Side-chain recognition between a minibinder and a putative pyrophosphatase

The target is a putative manganese-dependent inorganic pyrophosphatase from Bacteroidota, possibly a single domain of it.

Target sequence: MKKREPVSNIMTNKVYSVQENAPLQEVVALFRKHKIRHIPVLDGNKVSGIISRTDINRLTFGALFENQEGADEAVLEILTVPQVMTGKPKMVNSNDSIRDVAEIFANEEFHALPVVDGEELKGIVTTTDIIKYMLEQY

The site combines helix and loop. One end presents the target's Leu59, Phe61, Leu64 and Phe65. The other offers Ala71, Val75, Ile78 and Leu79, bordered by the polar Glu77 and Gln83. A 77-residue minibinder meets this largely nonpolar surface with its first and third helices.

Starting binder: SERERNERLNRVTLIKETLSIAAAHKEKDPRKKAEHLATARIYREEMEERIRKGLASEEHREPLALLLWLYRIVEAQ

All structures and outcomes here are computed, and none has been checked by experiment. Substitutions are always in the binder, and each variant is built on and compared with the best design so far.

1. Leu14Phe with Leu70Phe gives a large predicted loss. Binder Leu14 lies against target Phe65, and Leu70 fits among target Val75, Ile78 and Leu79. The variant has no reliably modelled placement. Rigid rings may crowd spaces that suit leucine, though either substitution could be responsible.

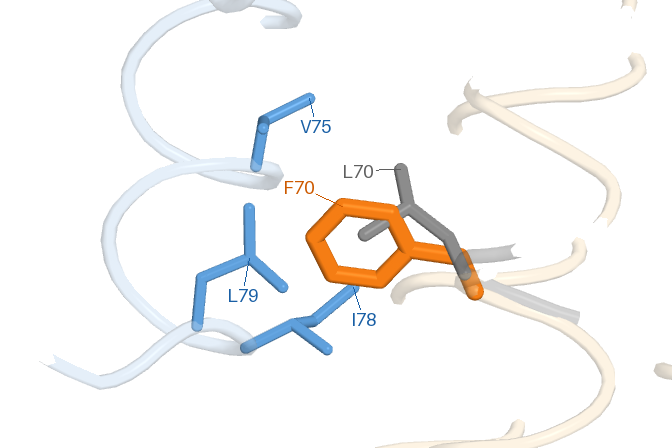
Leu70Phe, overlaid on the earlier pose near target Val75, Ile78 and Leu79, with the old side chain gray, the new one orange and target residues blue. Only one of the repeated predictions is pictured each time, with dashes for its possible hydrogen bonds; only those that persist from model to model count as bonds in the text.

2. Ala22Gly is predicted to bind better and becomes the best design so far. Both residues merely graze target Ala74 and Ile78. Elsewhere, binder Leu19 gains target Ala71, while Arg11 loses target Phe65. Removing the methyl group perhaps lets the first helix settle differently, outweighing glycine's usual cost to helix stability.

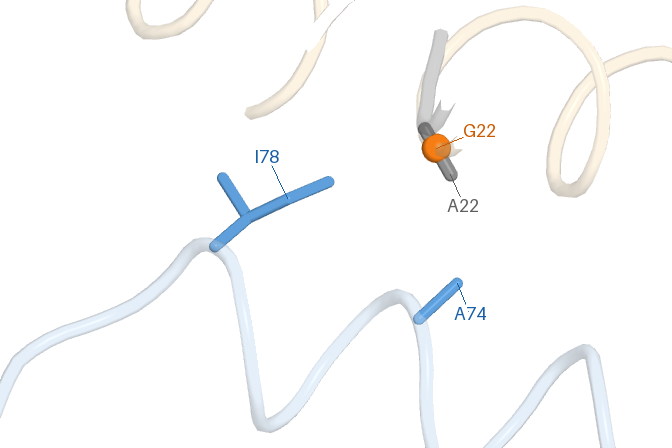
Ala22Gly beside target Ala74 and Ile78.

3. Gly22Asn, Lys26Arg and Val74Ile together bring a large predicted loss. The binder's Lys26 forms a salt bridge with target Glu77, and its Val74 rests on target Ile78. Arginine preserves the charge, but all three side chains grow, so crowding is plausible. The resulting complex is too uncertain to locate the problem.

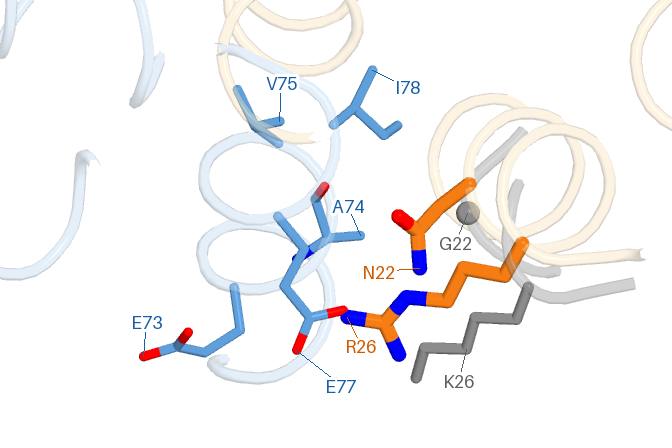
Lys26Arg and Gly22Asn, overlaid on the earlier pose near target Glu73, Ala74, Val75, Glu77 and Ile78.

4. The combination of Leu14Gln, Leu67Val and Val74Ile is predicted to bind much worse, and no dependable pose emerges. Glutamine makes a position near target Phe65 polar, while valine shortens the side chain touching target Phe61. Either could weaken nonpolar packing. Val74Ile recurs from variant 3, again without being isolated.

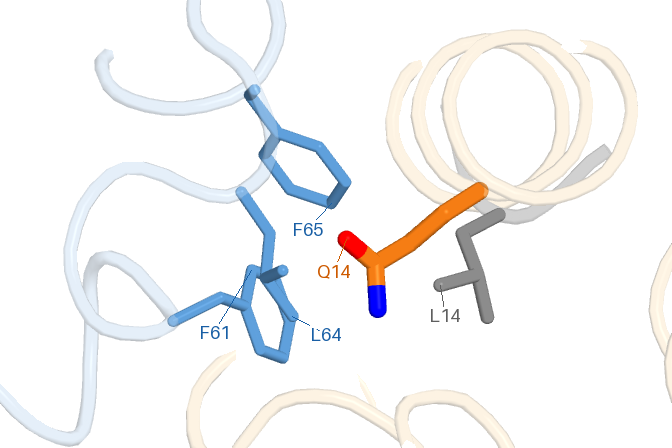
Leu14Gln, overlaid on the earlier pose near target Phe61, Leu64 and Phe65.

5. Arg11Tyr, Pro63Trp and Leu66Phe yield a predicted gain, and all are carried forward. In the first helix, Tyr11 trades target Leu64 for Phe61 and Phe65. In the third, Trp63 keeps target Phe61 and exchanges Leu64 for Thr60, while Phe66 keeps target Leu59 and leaves Phe61 for Val75 and Leu79. Binder residues 14 and 15 also reach target Phe61, although Leu70 loses target Val75. Broad aromatic faces probably cover this nonpolar patch more fully, but the credit belongs to the set.

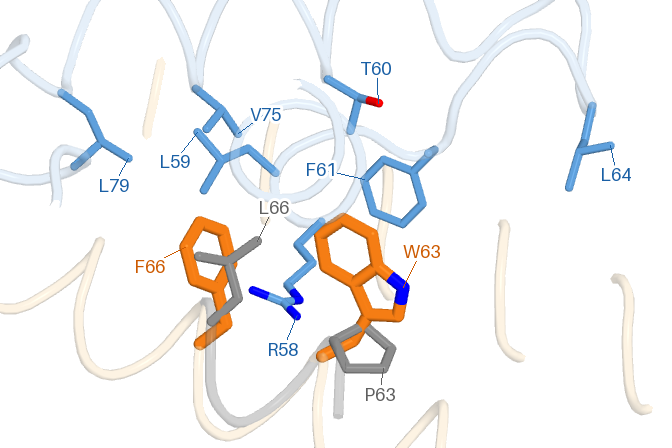
Leu66Phe and Pro63Trp among target Arg58, Leu59, Thr60, Phe61, Leu64, Val75 and Leu79.

6. Val12Glu with Ile15Val is predicted to bind better, making this the best design so far. Binder Val12 has no steady partner, whereas Glu12 lies against target Phe65, presumably through its methylene groups. The smaller Val15 retains target Phe61 and gives up Gln68. Either the added contact or the trimmed side chain could account for the gain.

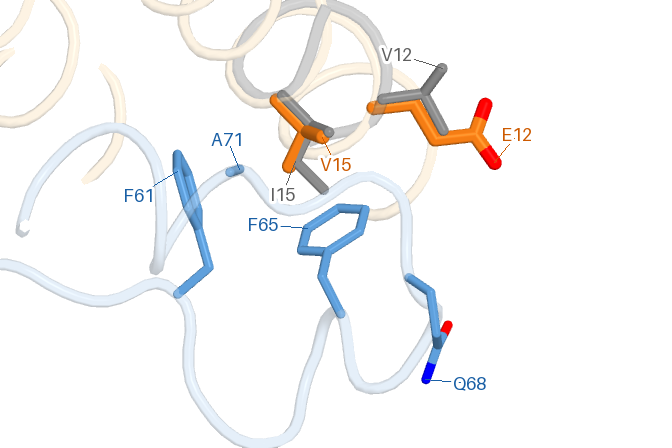
Ile15Val and Val12Glu near target Phe61, Phe65, Gln68 and Ala71.

7. A predicted loss follows Glu12Met with Leu70Val. Met12 does not maintain the contact with target Phe65, despite being more hydrophobic. Val70 still touches target Ile78 but misses Leu79, probably for lack of reach. A new hydrogen bond from binder His25 to the backbone of target Glu77 does not make up the difference.

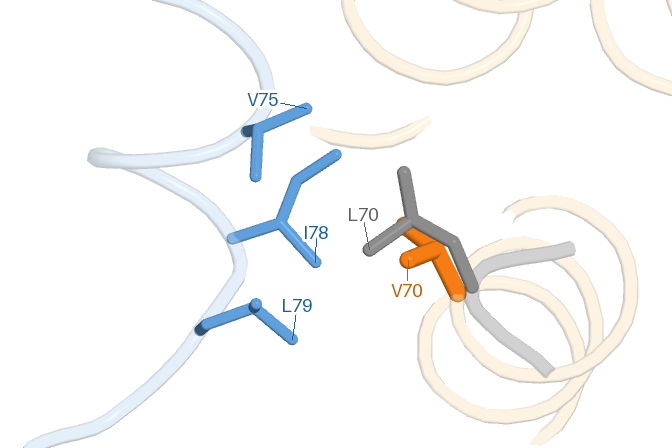
Leu70Val beside target Val75, Ile78 and Leu79.

8. Ile73Gly alone causes a large predicted loss, leaving the binder without a credible placement. Ile73 only brushes target Ile78, Leu79 and Gln83, so its contacts hardly explain the size of the effect. It may support the third helix or neighbouring side chains, which flexible glycine would do poorly.

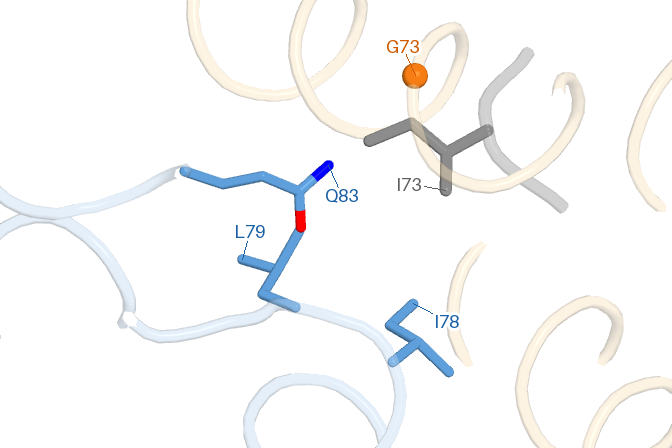
Ile73Gly near target Ile78, Leu79 and Gln83.

9. With Glu12His, Leu14Val and Trp63Met, the design is predicted to bind worse. His12 loses target Phe65, and Val14 shifts from target Phe61 to Phe65. Met63 keeps target Phe61 but swaps Leu59 and Thr60 for Leu64. Binder residues 11, 15 and 18 also release target Phe61. Although Phe66 picks up that ring and the His25 hydrogen bond appears, the loosened enclosure of target Phe61 is a likely cause.

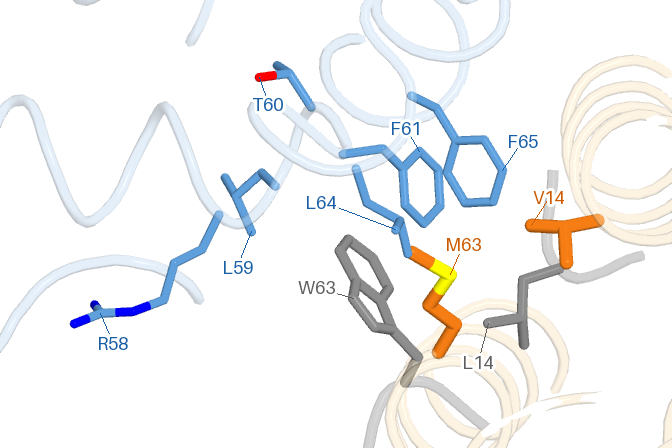
Trp63Met and Leu14Val among target Arg58, Leu59, Thr60, Phe61, Leu64 and Phe65.

10. Tyr11Arg, Trp63Arg and Leu70Arg produce a large predicted loss, with no trustworthy complex. The original side chains cover target Phe61, Phe65, Leu59, Ile78 and Leu79. Burying charged groups against such residues would cost hydration with little in return, which probably explains the combined effect.

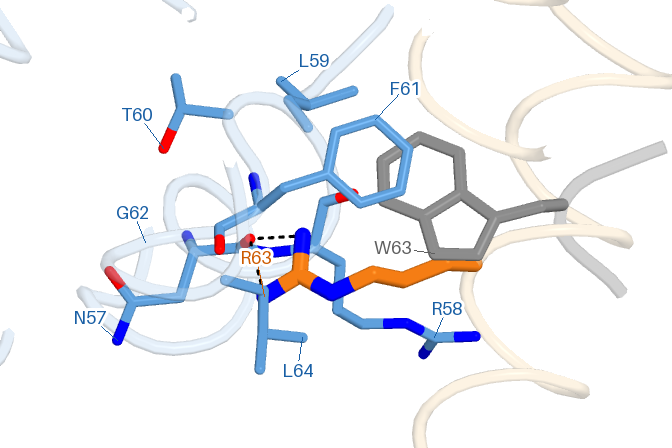
Trp63Arg near target Asn57, Arg58, Leu59, Thr60, Phe61, Gly62 and Leu64.

11. Ile21Leu leaves predicted binding essentially unchanged and is not kept. Both isomers just skim target Ile78, so branching seems to matter little here. Binder His25 gains packing and a backbone hydrogen bond with target Glu77, to no evident benefit.

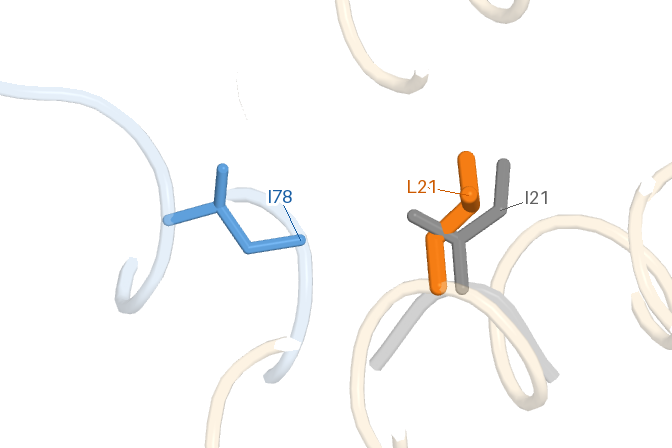
Ile21Leu beside target Ile78.

12. Leu19Asp, Ile21Phe and Phe66Tyr are together predicted to bind much worse, and the pose becomes uncertain. Aspartate puts a charge where leucine covers target Gly70 and Ala71, and position 21 grows bulkier near target Ile78. Tyrosine adds a hydroxyl to the ring lying among target Leu59, Val75 and Leu79. Unsatisfied polar groups are a reasonable suspicion.

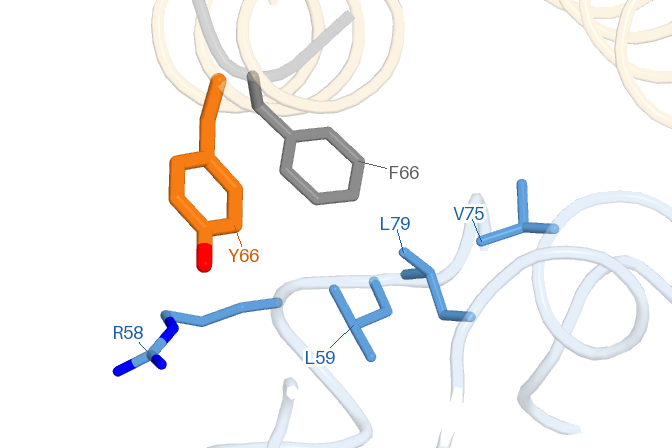
Phe66Tyr among target Arg58, Leu59, Val75 and Leu79.

13. Leu19Ala with Lys26Phe leads to a large predicted loss. Alanine has little reach toward target Gly70 and Ala71, and phenylalanine cannot form the salt bridge with target Glu77. With no convincing bound arrangement, the two effects cannot be separated.

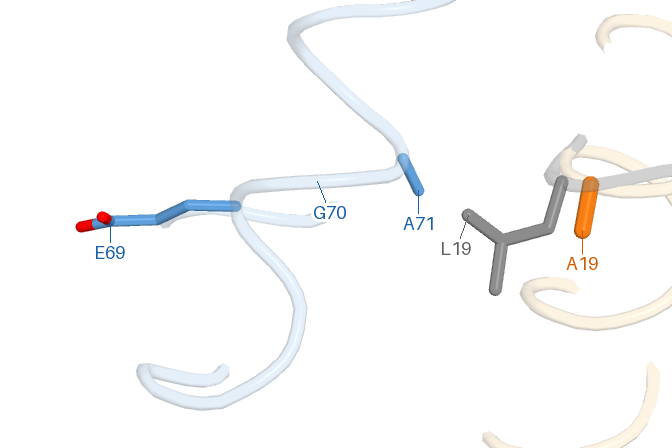
Leu19Ala near target Glu69, Gly70 and Ala71.

14. Trp63Asn, Trp69Phe and Ile73Arg incur a large predicted loss. Asn63 retains target Phe61 but loses Leu59 and Thr60, while Phe69 retains target Leu79 but loses Gln83. Arg73 takes up target Gln83, and His25 meets target Glu77. These edge contacts apparently cannot replace the surface that the tryptophans cover.

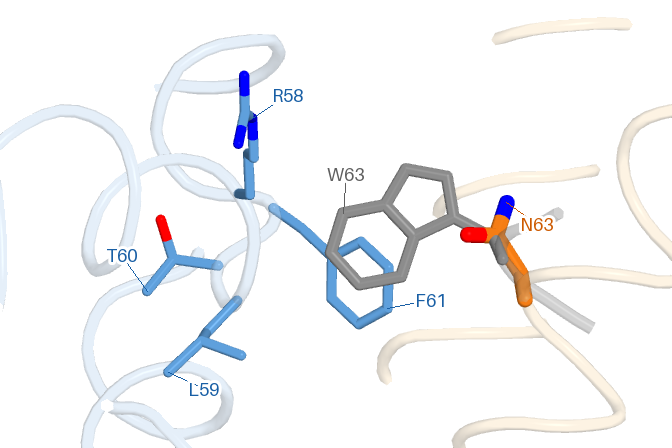
Trp63Asn beside target Arg58, Leu59, Thr60 and Phe61.

15. His25Tyr is predicted to bind worse. Like histidine, tyrosine rests on target Ile78, and it adds both packing and a backbone hydrogen bond with target Glu77. The contacts do not explain the loss, a reminder that an added interaction need not improve an interface.

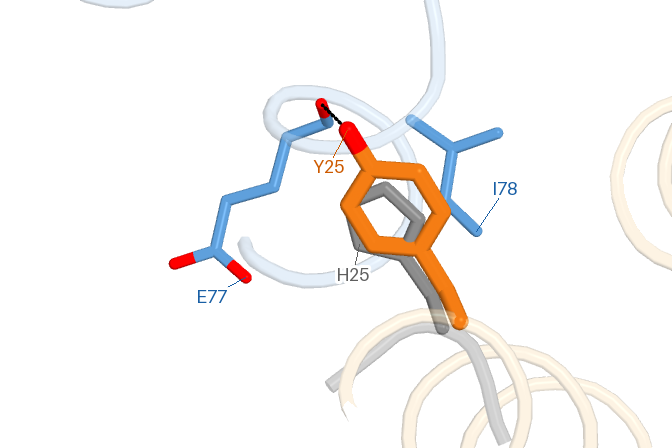
His25Tyr beside target Glu77 and Ile78.

16. Tyr11Arg with Glu17Phe results in a predicted loss. Arg11 keeps target Phe65 but loses Phe61, as do binder Leu14 and Thr18. Binder Trp63 exchanges target Thr60 for Leu64, and Leu70 regains target Val75. Position 17 has no steady target contact in either form, so removal of the tyrosine ring is the likelier cause, though unproven.

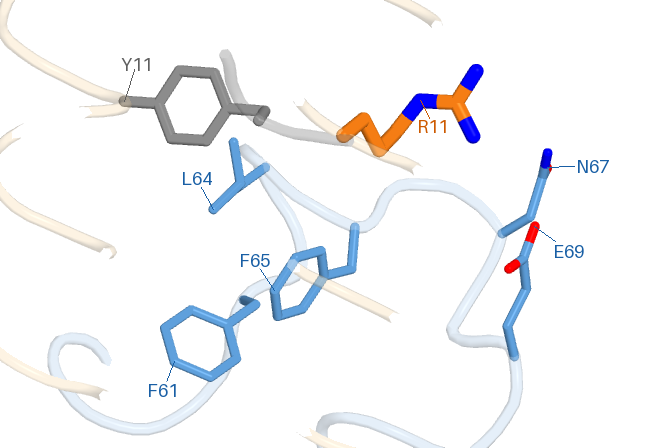
Tyr11Arg near target Phe61, Leu64, Phe65, Asn67 and Glu69.

17. Leu14Tyr with Ile73Pro is predicted to bind much worse, and the binder finds no well-defined position. Tyrosine may be too large for leucine's place against target Phe61. Proline, lacking a backbone amide hydrogen, may distort the third helix.

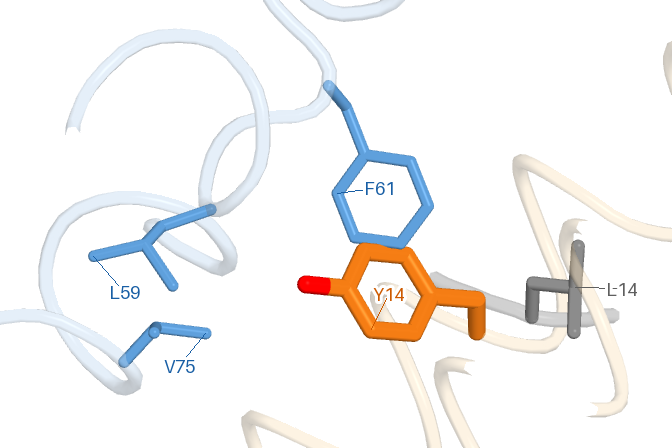
Leu14Tyr, overlaid on the earlier pose near target Leu59, Phe61 and Val75.

The best design overall is variant 6, which carries Arg11Tyr, Val12Glu, Ile15Val, Ala22Gly, Pro63Trp and Leu66Phe. It is predicted to bind far better than the starting design, and its interface is modelled with confidence.

Final binder: SERERNERLNYETLVKETLSIGAAHKEKDPRKKAEHLATARIYREEMEERIRKGLASEEHREWLAFLLWLYRIVEAQ

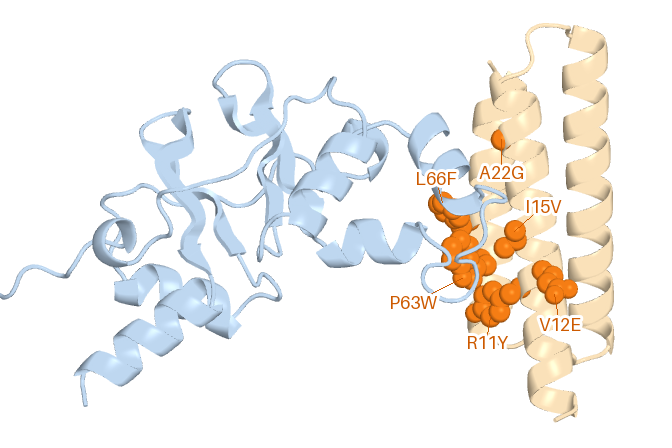
The final complex, with the target pale blue, the binder pale orange and side chains that differ from the start as orange spheres.

The predictions favor a binder that encloses target Phe61, here with Tyr11, Leu14, Val15, Thr18 and Trp63, while Tyr11 and Glu12 cover target Phe65. Large aromatic side chains suit binder positions 11, 63 and 66, the last spanning target Leu59, Val75 and Leu79. Around target Ile78 and Leu79, the preferred design uses aliphatic Leu70 and Val74, flanked by Trp69 and His25. It also keeps Leu19 over target Gly70 and Ala71, and Lys26 paired with target Glu77.

Single substitutions give the clearest guidance, favoring glycine over alanine at binder position 22, histidine over tyrosine at 25, and isoleucine over glycine at 73. Combined substitutions argue more tentatively against rings at 14 and 70, smaller replacements for the tryptophans, and charged or polar groups in the nonpolar centre. Overall, the predictions reward closely fitted hydrophobic packing more than extra hydrogen bonds at the rim.